# Substitutions in a nanobody directed at an Actinomycetes short-chain dehydrogenase/reductase

The starting design was a 117-residue nanobody (VHH) that sat against a site made largely of loops on a short-chain dehydrogenase/reductase (SDR) from Actinomycetes. All structures and outcomes described here were predicted computationally, and none was tested by experiment. Numbering is sequential along each chain and follows no antibody scheme.

Target sequence: MLFSPRPSLSWIKPVLDTEASDLADALALNVIAAAAAVRAVLPEMRRHRRGSLLFTTGGAAVEPHRDRAASAIAYAAESAYVRMLHDALADQGVHAAQVTVVGPLGPGARHEPDAVAQQLWRLHTERDQSLVVLR

Starting design: QVQLVESGGGLVQSGDSLRLSCTASGRIIDTNDLGWYRQAPGKRRELVADINFDGETAYADSVKGRFTISRDNTKDTVYLQMNSLKPEDTAVYYCNAWVDDSNSHYWGKGTQVTVSS

Folding the sequences together gives this model.
């Protein structure tokens, strides 16, 4: 499973201007939807004792900014969730891992899409890390 | 809505300097990564330099030591100082703003830089 949702630009607000509804929407996208997807796929992975749960997060997961509060909060919660999944599933043949991409992703950008895809594939095959930060 | 306007391009001789400016509208210049890309004829657009919201910079190897990116959030402006220009630096230079939350790229219209030998 690869979970890589696209947040809304409407959530770009300073922490002092962030409304409860902004937080609710960001958490719904990055945490609640992630948990729903895991709940849907995990029973089969556990029965077969194999699978991968891969998550992408943006730079706010490791470098929060006060002017981008909703994403930073949602990514921190998502990262905690992935760590708990990793630890809980480690002896069940299911690998949970996160790739945090710090900086622009796109053709010709700091992070090429193919390079990010190769890191996700490596986590799927080598199963050696729960977190990779691409700087 | 985000708008980016480049200025400062032109025709110069090898070894000359140019300073590109990009003025942004909206709340984008001080909270997001800003960058300069270039596209030479027949080539794909490539990163030249970027600067993140903390002021950390990165450069393409071909320009490292010659080009400097900087930002002035009081003027909503990002700069590219280009020293020791070479004919190989000839390209259209684009200002880029990147919104991390959505991985959204915003582009200016570009400014032509031509370096004659």

The binder's CDR3 supplied most of the contacts, with W98, N103 and H105 lying along target G103 to L105, D100 reaching the backbone of target G59, and D101 pairing with target R68. CDR1 and CDR2 met target H65, D67, R68 and R110. In the framework, Y37 and L47 contacted the target loop at G108 and A109, and R44 formed a salt bridge with target E112. Each design was built on and compared with the best one so far, called the reference, which was initially the starting design.

(1) After W98M, the predicted affinity for the target was lower. In the reference, this CDR3 tryptophan rested against target G103 and P104, whereas the variant could not be placed reliably. A flexible methionine probably replaced the broad, flat ring poorly on this glycine-proline surface.

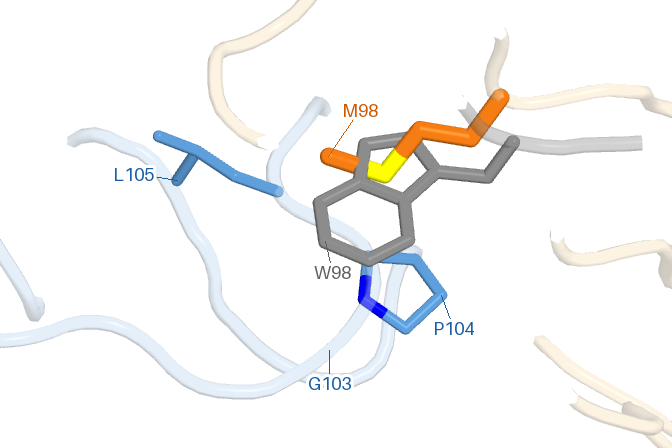
W98M is shown with the old side chain in gray, the new one in orange, and target G103, P104 and L105 in blue. The close-ups each come from a single predicted structure, whose polar contacts are dashed; the discussion ignores those that don't recur across predictions.

(2) Carrying W98E+N103D, the binder formed a weaker modelled interaction than the reference. Both substitutions lay in CDR3, where W98 had covered target G103 and P104, and N103 had lain against target L105 and hydrogen-bonded to its backbone. No dependable pose emerged. Carboxylates may suit this largely nonpolar stretch poorly, but their separate effects were unknown.

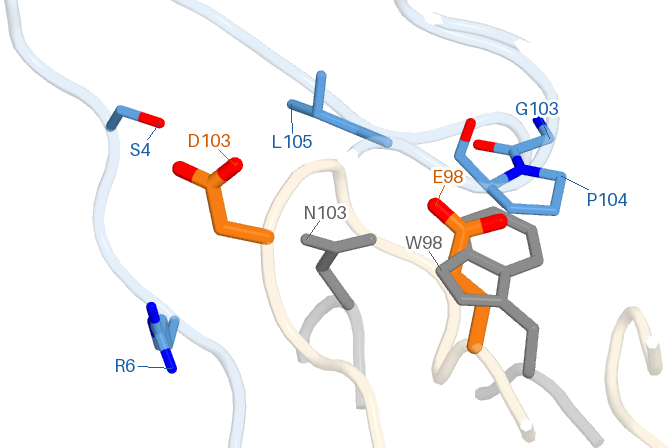
W98E+N103D is shown with target R6, G103, P104 and L105.

(3) S102E was predicted to make the nanobody a looser binder than the reference. S102, in CDR3, had hydrogen-bonded to target R6 through its backbone. A glutamate near an arginine might seem attractive, but the variant's placement was uncertain and the contacts did not explain the loss.

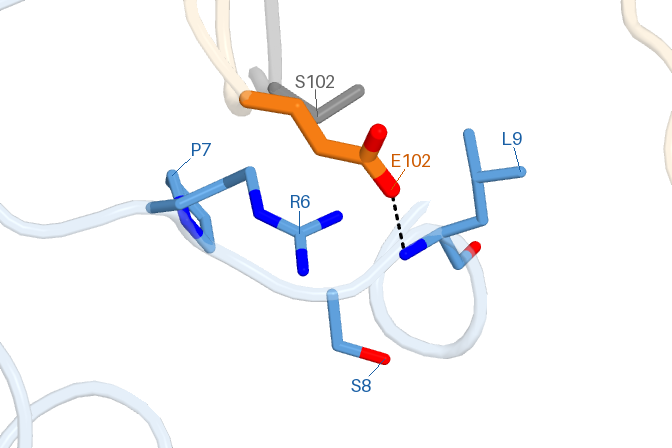
S102E is shown beside target R6, P7, S8 and L9.

(4) The next design carried S102H+Y106R in CDR3, which left predicted binding about the same. In place of the serine's bond to target R6, H102 hydrogen-bonded to the backbone of target P7 and lay against P7 and L9. Binder residue 106 only grazed target L9 before and after, while binder N32 lost its hydrogen bond to target R68. Gains and losses may have cancelled, and neither substitution was kept.

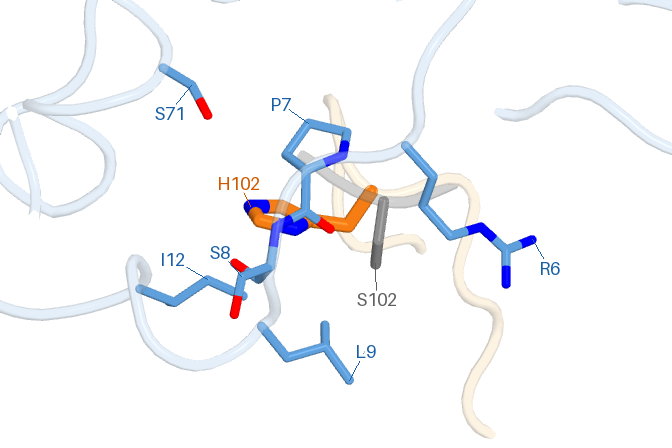
S102H is shown with target R6, P7, L9 and I12.

(5) The D50F variant's affinity was estimated to be lower than that of the reference. D50, in CDR2, had formed a salt bridge with target R110, which phenylalanine cannot do. Loss of that pairing was a plausible cause, although the variant gave no trustworthy pose.

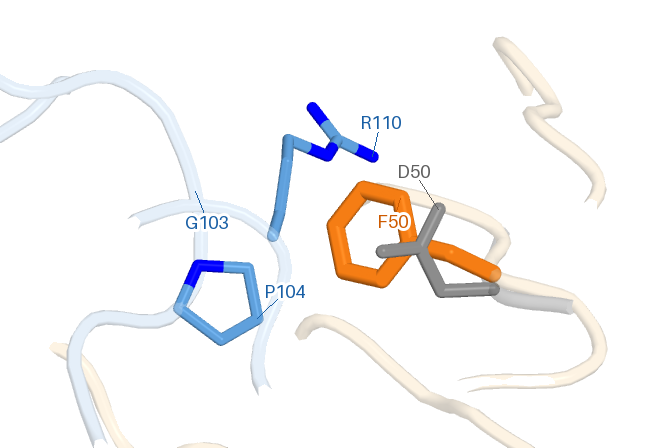
D50F, laid onto the earlier design's pose, is shown with target G103, P104 and R110.

(6) After H105I, the computed affinity fell. This CDR3 histidine had touched target P104 and hydrogen-bonded to the backbone of target L105. The new contacts could not be established, but an isoleucine side chain cannot hydrogen-bond, suggesting that nonpolar bulk alone was insufficient here.

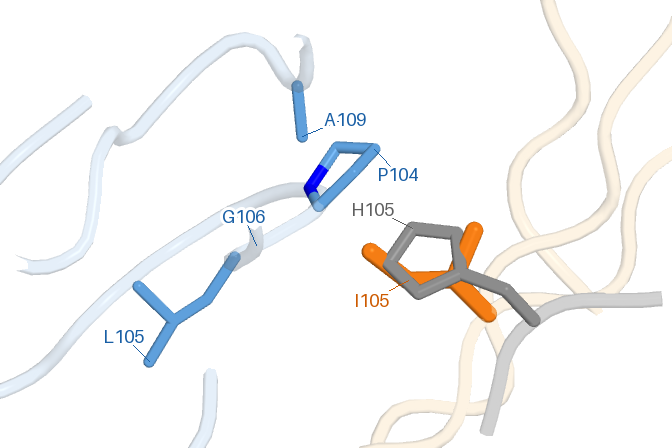
H105I is shown near target P104, L105, G106 and A109.

(7) With D100H, the binder's predicted interaction was weaker than that of the reference. D100, in CDR3, had hydrogen-bonded to the backbone of target G59, and the variant settled into no clear position. A compact carboxylate is well suited to accepting bonds from backbone amides, a role the larger ring may have filled poorly.

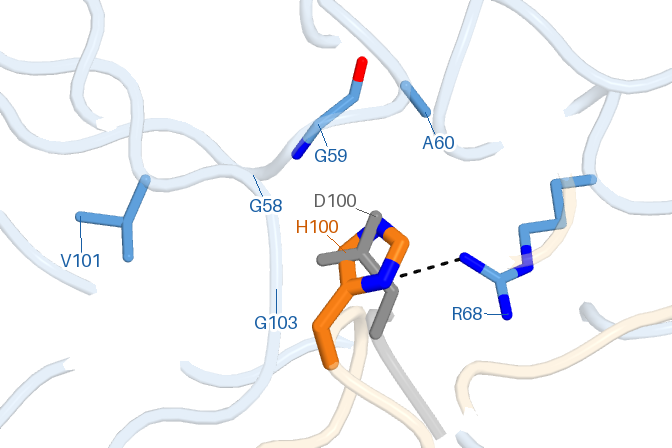
D100H is shown with target G58, G59, A60 and R68.

(8) D100Y was expected to make the nanobody a looser binder. It removed the same aspartate from beside target G59 and likewise left the pose unresolved. Together with design 7, this suggested that the site preferred a small acidic group to an aromatic one.

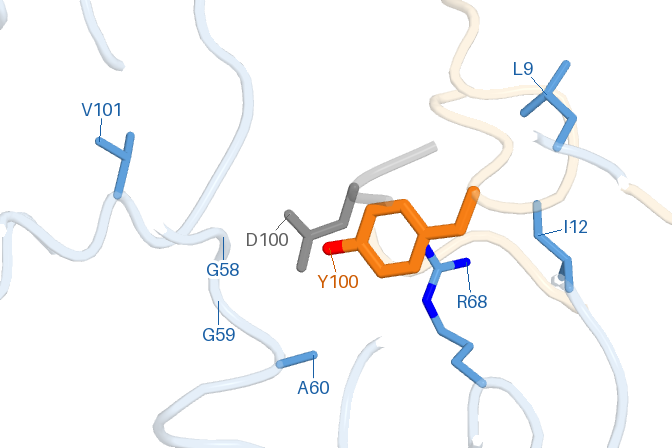
D100Y, overlaid on the earlier design's pose, is shown with target G58, G59, A60 and V101.

(9) The next design combined R27Y+V99R, which hurt predicted binding. R27, in CDR1, had made no consistent contact, while V99, in CDR3, had leaned on target L9. A long, charged arginine may have been unwelcome beside that leucine, but the variant had no reliable placement and neither substitution was tried alone.

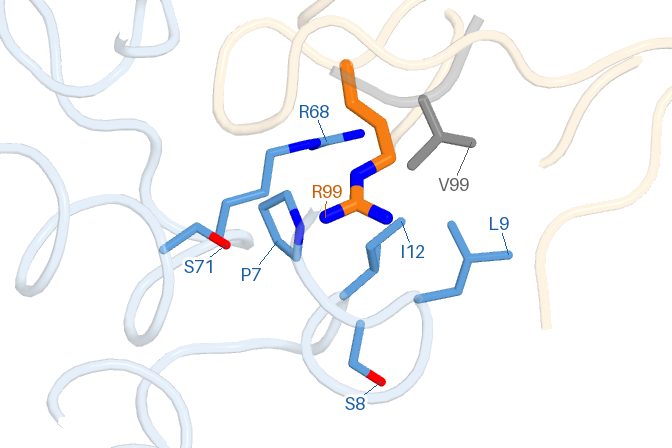
V99R is shown among target P7, L9, I12 and R68.

(10) The affinity of the R27L+W98R variant was estimated to be below that of the reference. R27 had lacked a steady partner, whereas W98 had covered target G103 and P104. The new contacts were uncertain. As in designs 1 and 2, the result was consistent with a need for the tryptophan ring, though R27L may have contributed.

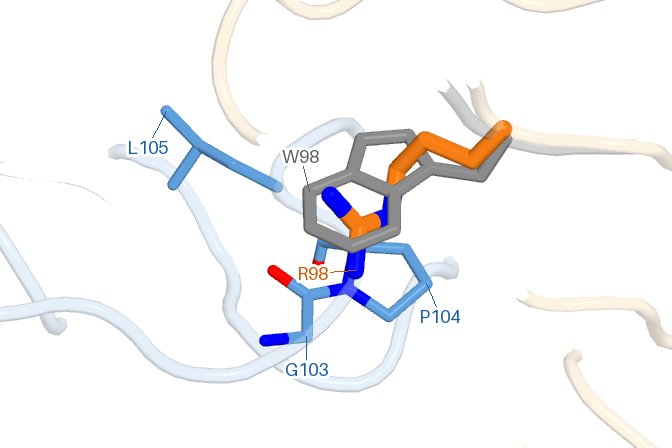
W98R, laid onto the earlier design's pose, is shown with target G103, P104 and L105.

(11) After N103M+S104L in CDR3, the modelled affinity was lower. N103 had hydrogen-bonded to the backbone of target L105, and S104 had only brushed target R6 and L9. No convincing pose was obtained. Either the loss of the asparagine's amide or the added bulk could have been responsible.

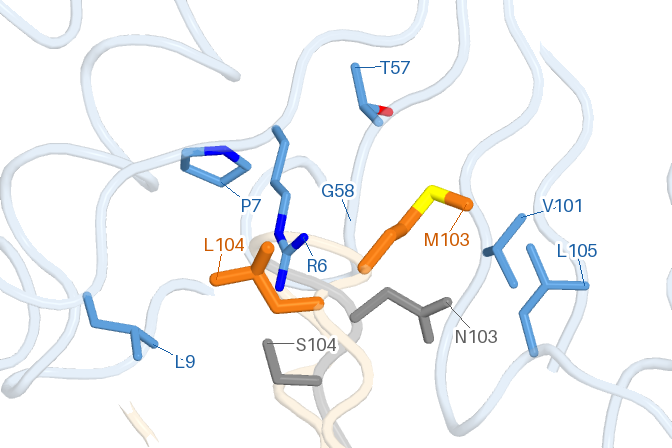
N103M+S104L is shown with target R6, L9, V101 and L105.

(12) Carrying F53P+S102D, the binder was predicted to interact more weakly than the reference. F53, in CDR2, had rested on target H65, and the S102 backbone had bonded to target R6. The variant's contacts could not be assigned. Proline may have distorted CDR2, and the acid at position 102 echoed design 3, but the two effects could not be separated.

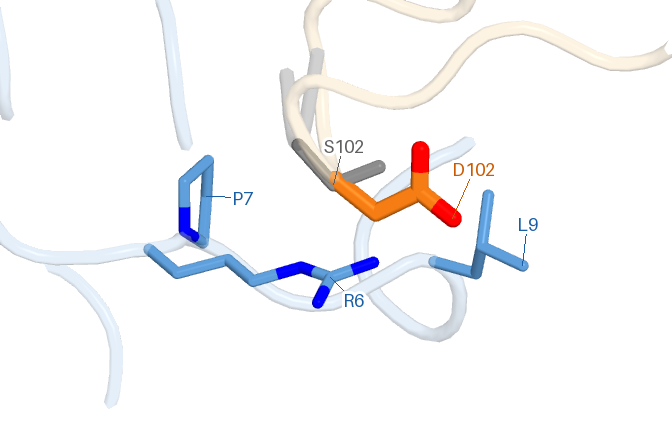
S102D is shown beside target R6, P7 and L9.

(13) D33E was computed to make the nanobody a looser binder than the reference. D33, in CDR1, had made only marginal contact with target P104, and the variant could not be positioned with confidence. Because the charge was unchanged, the extra length may have been hard to accommodate.

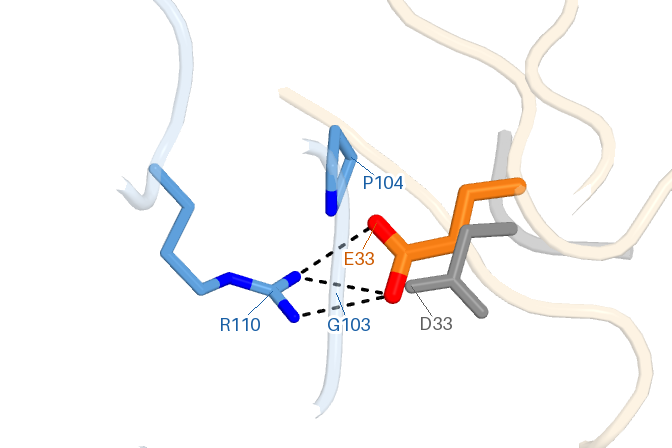
D33E is shown with target G103, P104 and R110.

(14) The next design introduced F53A+D100T+D101W, which impaired predicted binding. F53 had contacted target H65, and D100 the backbone of target G59. D101, in CDR3, had touched target I12, hydrogen-bonded to target S71 and formed a salt bridge with target R68. With all three replaced and no dependable pose, the loss could not be traced to one substitution. The starting design remained the reference.

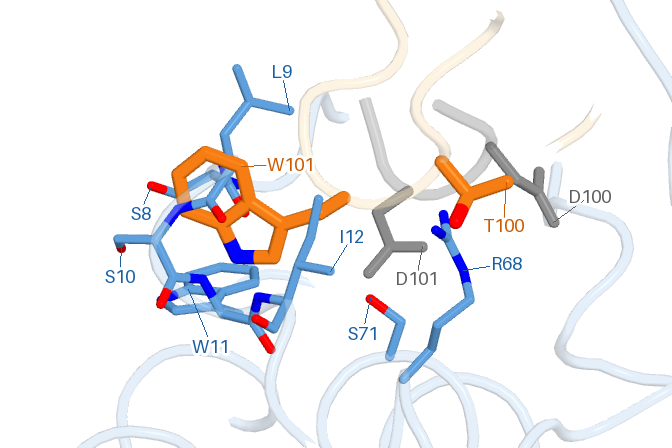
D100T+D101W, overlaid on the earlier design's pose, is shown with target L9, I12, R68 and S71.

(15) The D33N variant's affinity was estimated to be far higher than that of the reference. N33 packed against target P104, which the aspartate had scarcely reached. Elsewhere in CDR1, I29 gained contacts with target K13, P14 and D67, while T31 lost its packing on target D67 and its backbone bond to target R68. Binder V99 also lost contact with target L9. Taken with design 13, this suggested that a neutral side chain of aspartate's size could approach the nonpolar proline more easily than an acid. D33N was carried forward in the new reference.

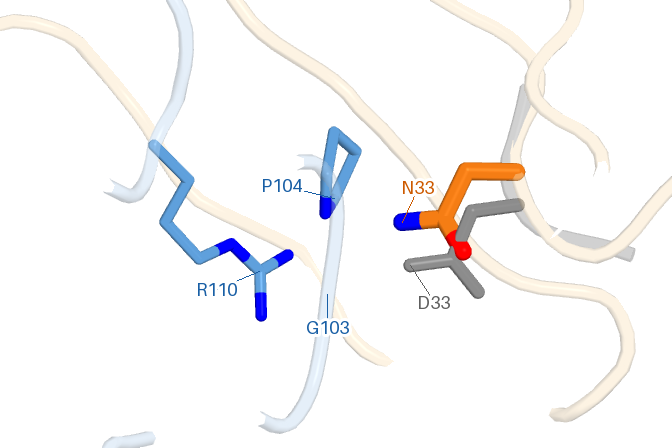
D33N is shown with target G103, P104 and R110.

(16) After T31I+S102T, the predicted affinity was higher. Residue 31, in CDR1, only skimmed target R68 in either form. S102 had little contact with target R6 and L9 in the current reference, whereas T102 packed against both and bonded to R6 through its backbone. Binder D101 regained a hydrogen bond to target S71 but lost contact with target P7. The bond from binder N32 to target R68 and the packing of binder N33 on target P104 were also lost. Threonine's extra methyl group may have helped, although its effect was not isolated. Both substitutions joined the reference.

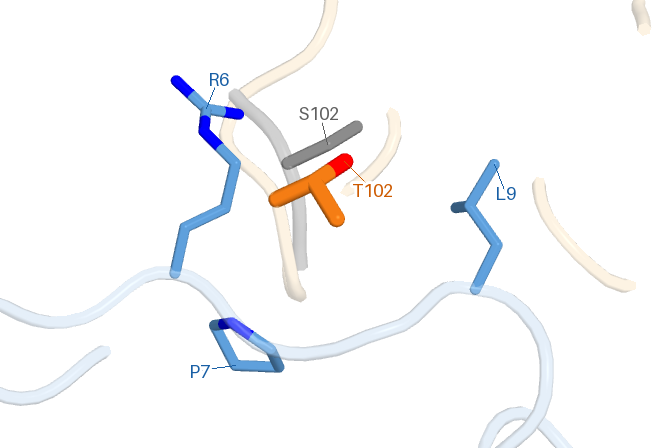
S102T is shown beside target R6, P7 and L9.

(17) Carrying F53L+D54Y+D101E, the binder formed a stronger modelled interaction than the reference. In CDR2, L53 kept the contact with target H65 and also reached target R68. D54 had lacked a steady partner, but Y54 lay against target E63 and H65 and hydrogen-bonded to the backbone of target E63, P64 and H65. In CDR3, E101 preserved the salt bridge to target R68, the hydrogen bond to target S71 and the contact with target I12. Binder N33 returned to target P104, and binder D100 gained a bond to the backbone of target A60. The tyrosine's new contacts offered a plausible explanation, but no substitution could be credited individually. All three were kept.

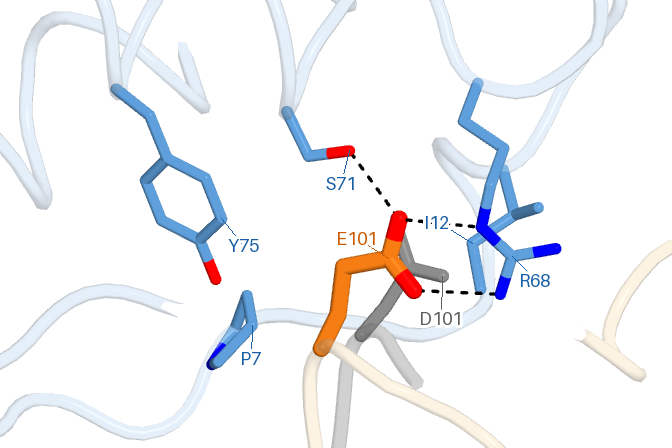
D101E is shown with target I12, R68, S71 and Y75.

Design 17 was the best overall. It carried T31I+D33N+F53L+D54Y+D101E+S102T, had a confidently modelled interface, and was predicted to bind far better than the starting design.

Final design: QVQLVESGGGLVQSGDSLRLSCTASGRIIDINNLGWYRQAPGKRRELVADINLYGETAYADSVKGRFTISRDNTKDTVYLQMNSLKPEDTAVYYCNAWVDETNSHYWGKGTQVTVSS

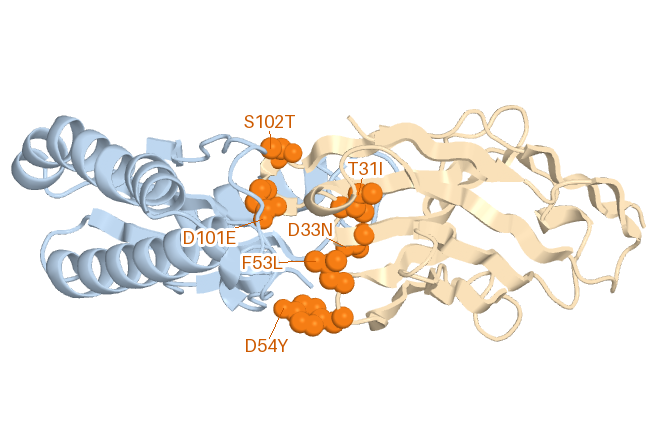
The final complex is shown with the target in pale blue, the binder in pale orange, and the side chains that differ from the start as orange spheres.

Overall, the predictions favored a binder that covered target G103 to L105 with a broad aromatic ring at position 98, hydrogen-bonding side chains at 103 and 105, and a short neutral amide at 33. They favored acids where a partner was available: binder D50 for target R110, D100 for the backbone of target G59 and A60, and aspartate or glutamate at 101 for target R68 and S71. Within combined substitutions, they also favored leucine at binder position 53 and tyrosine at 54 around target H65, and threonine at 102 near target L9. The framework contacts of Y37, R44 and L47 were still present in the final design but were never varied.

The predictions disfavored acids at binder positions 33 and 102, aromatic rings at 50 and 100, and replacement of W98. Nonpolar replacements for H105 and N103 also fared poorly, though the latter was seen only in combination.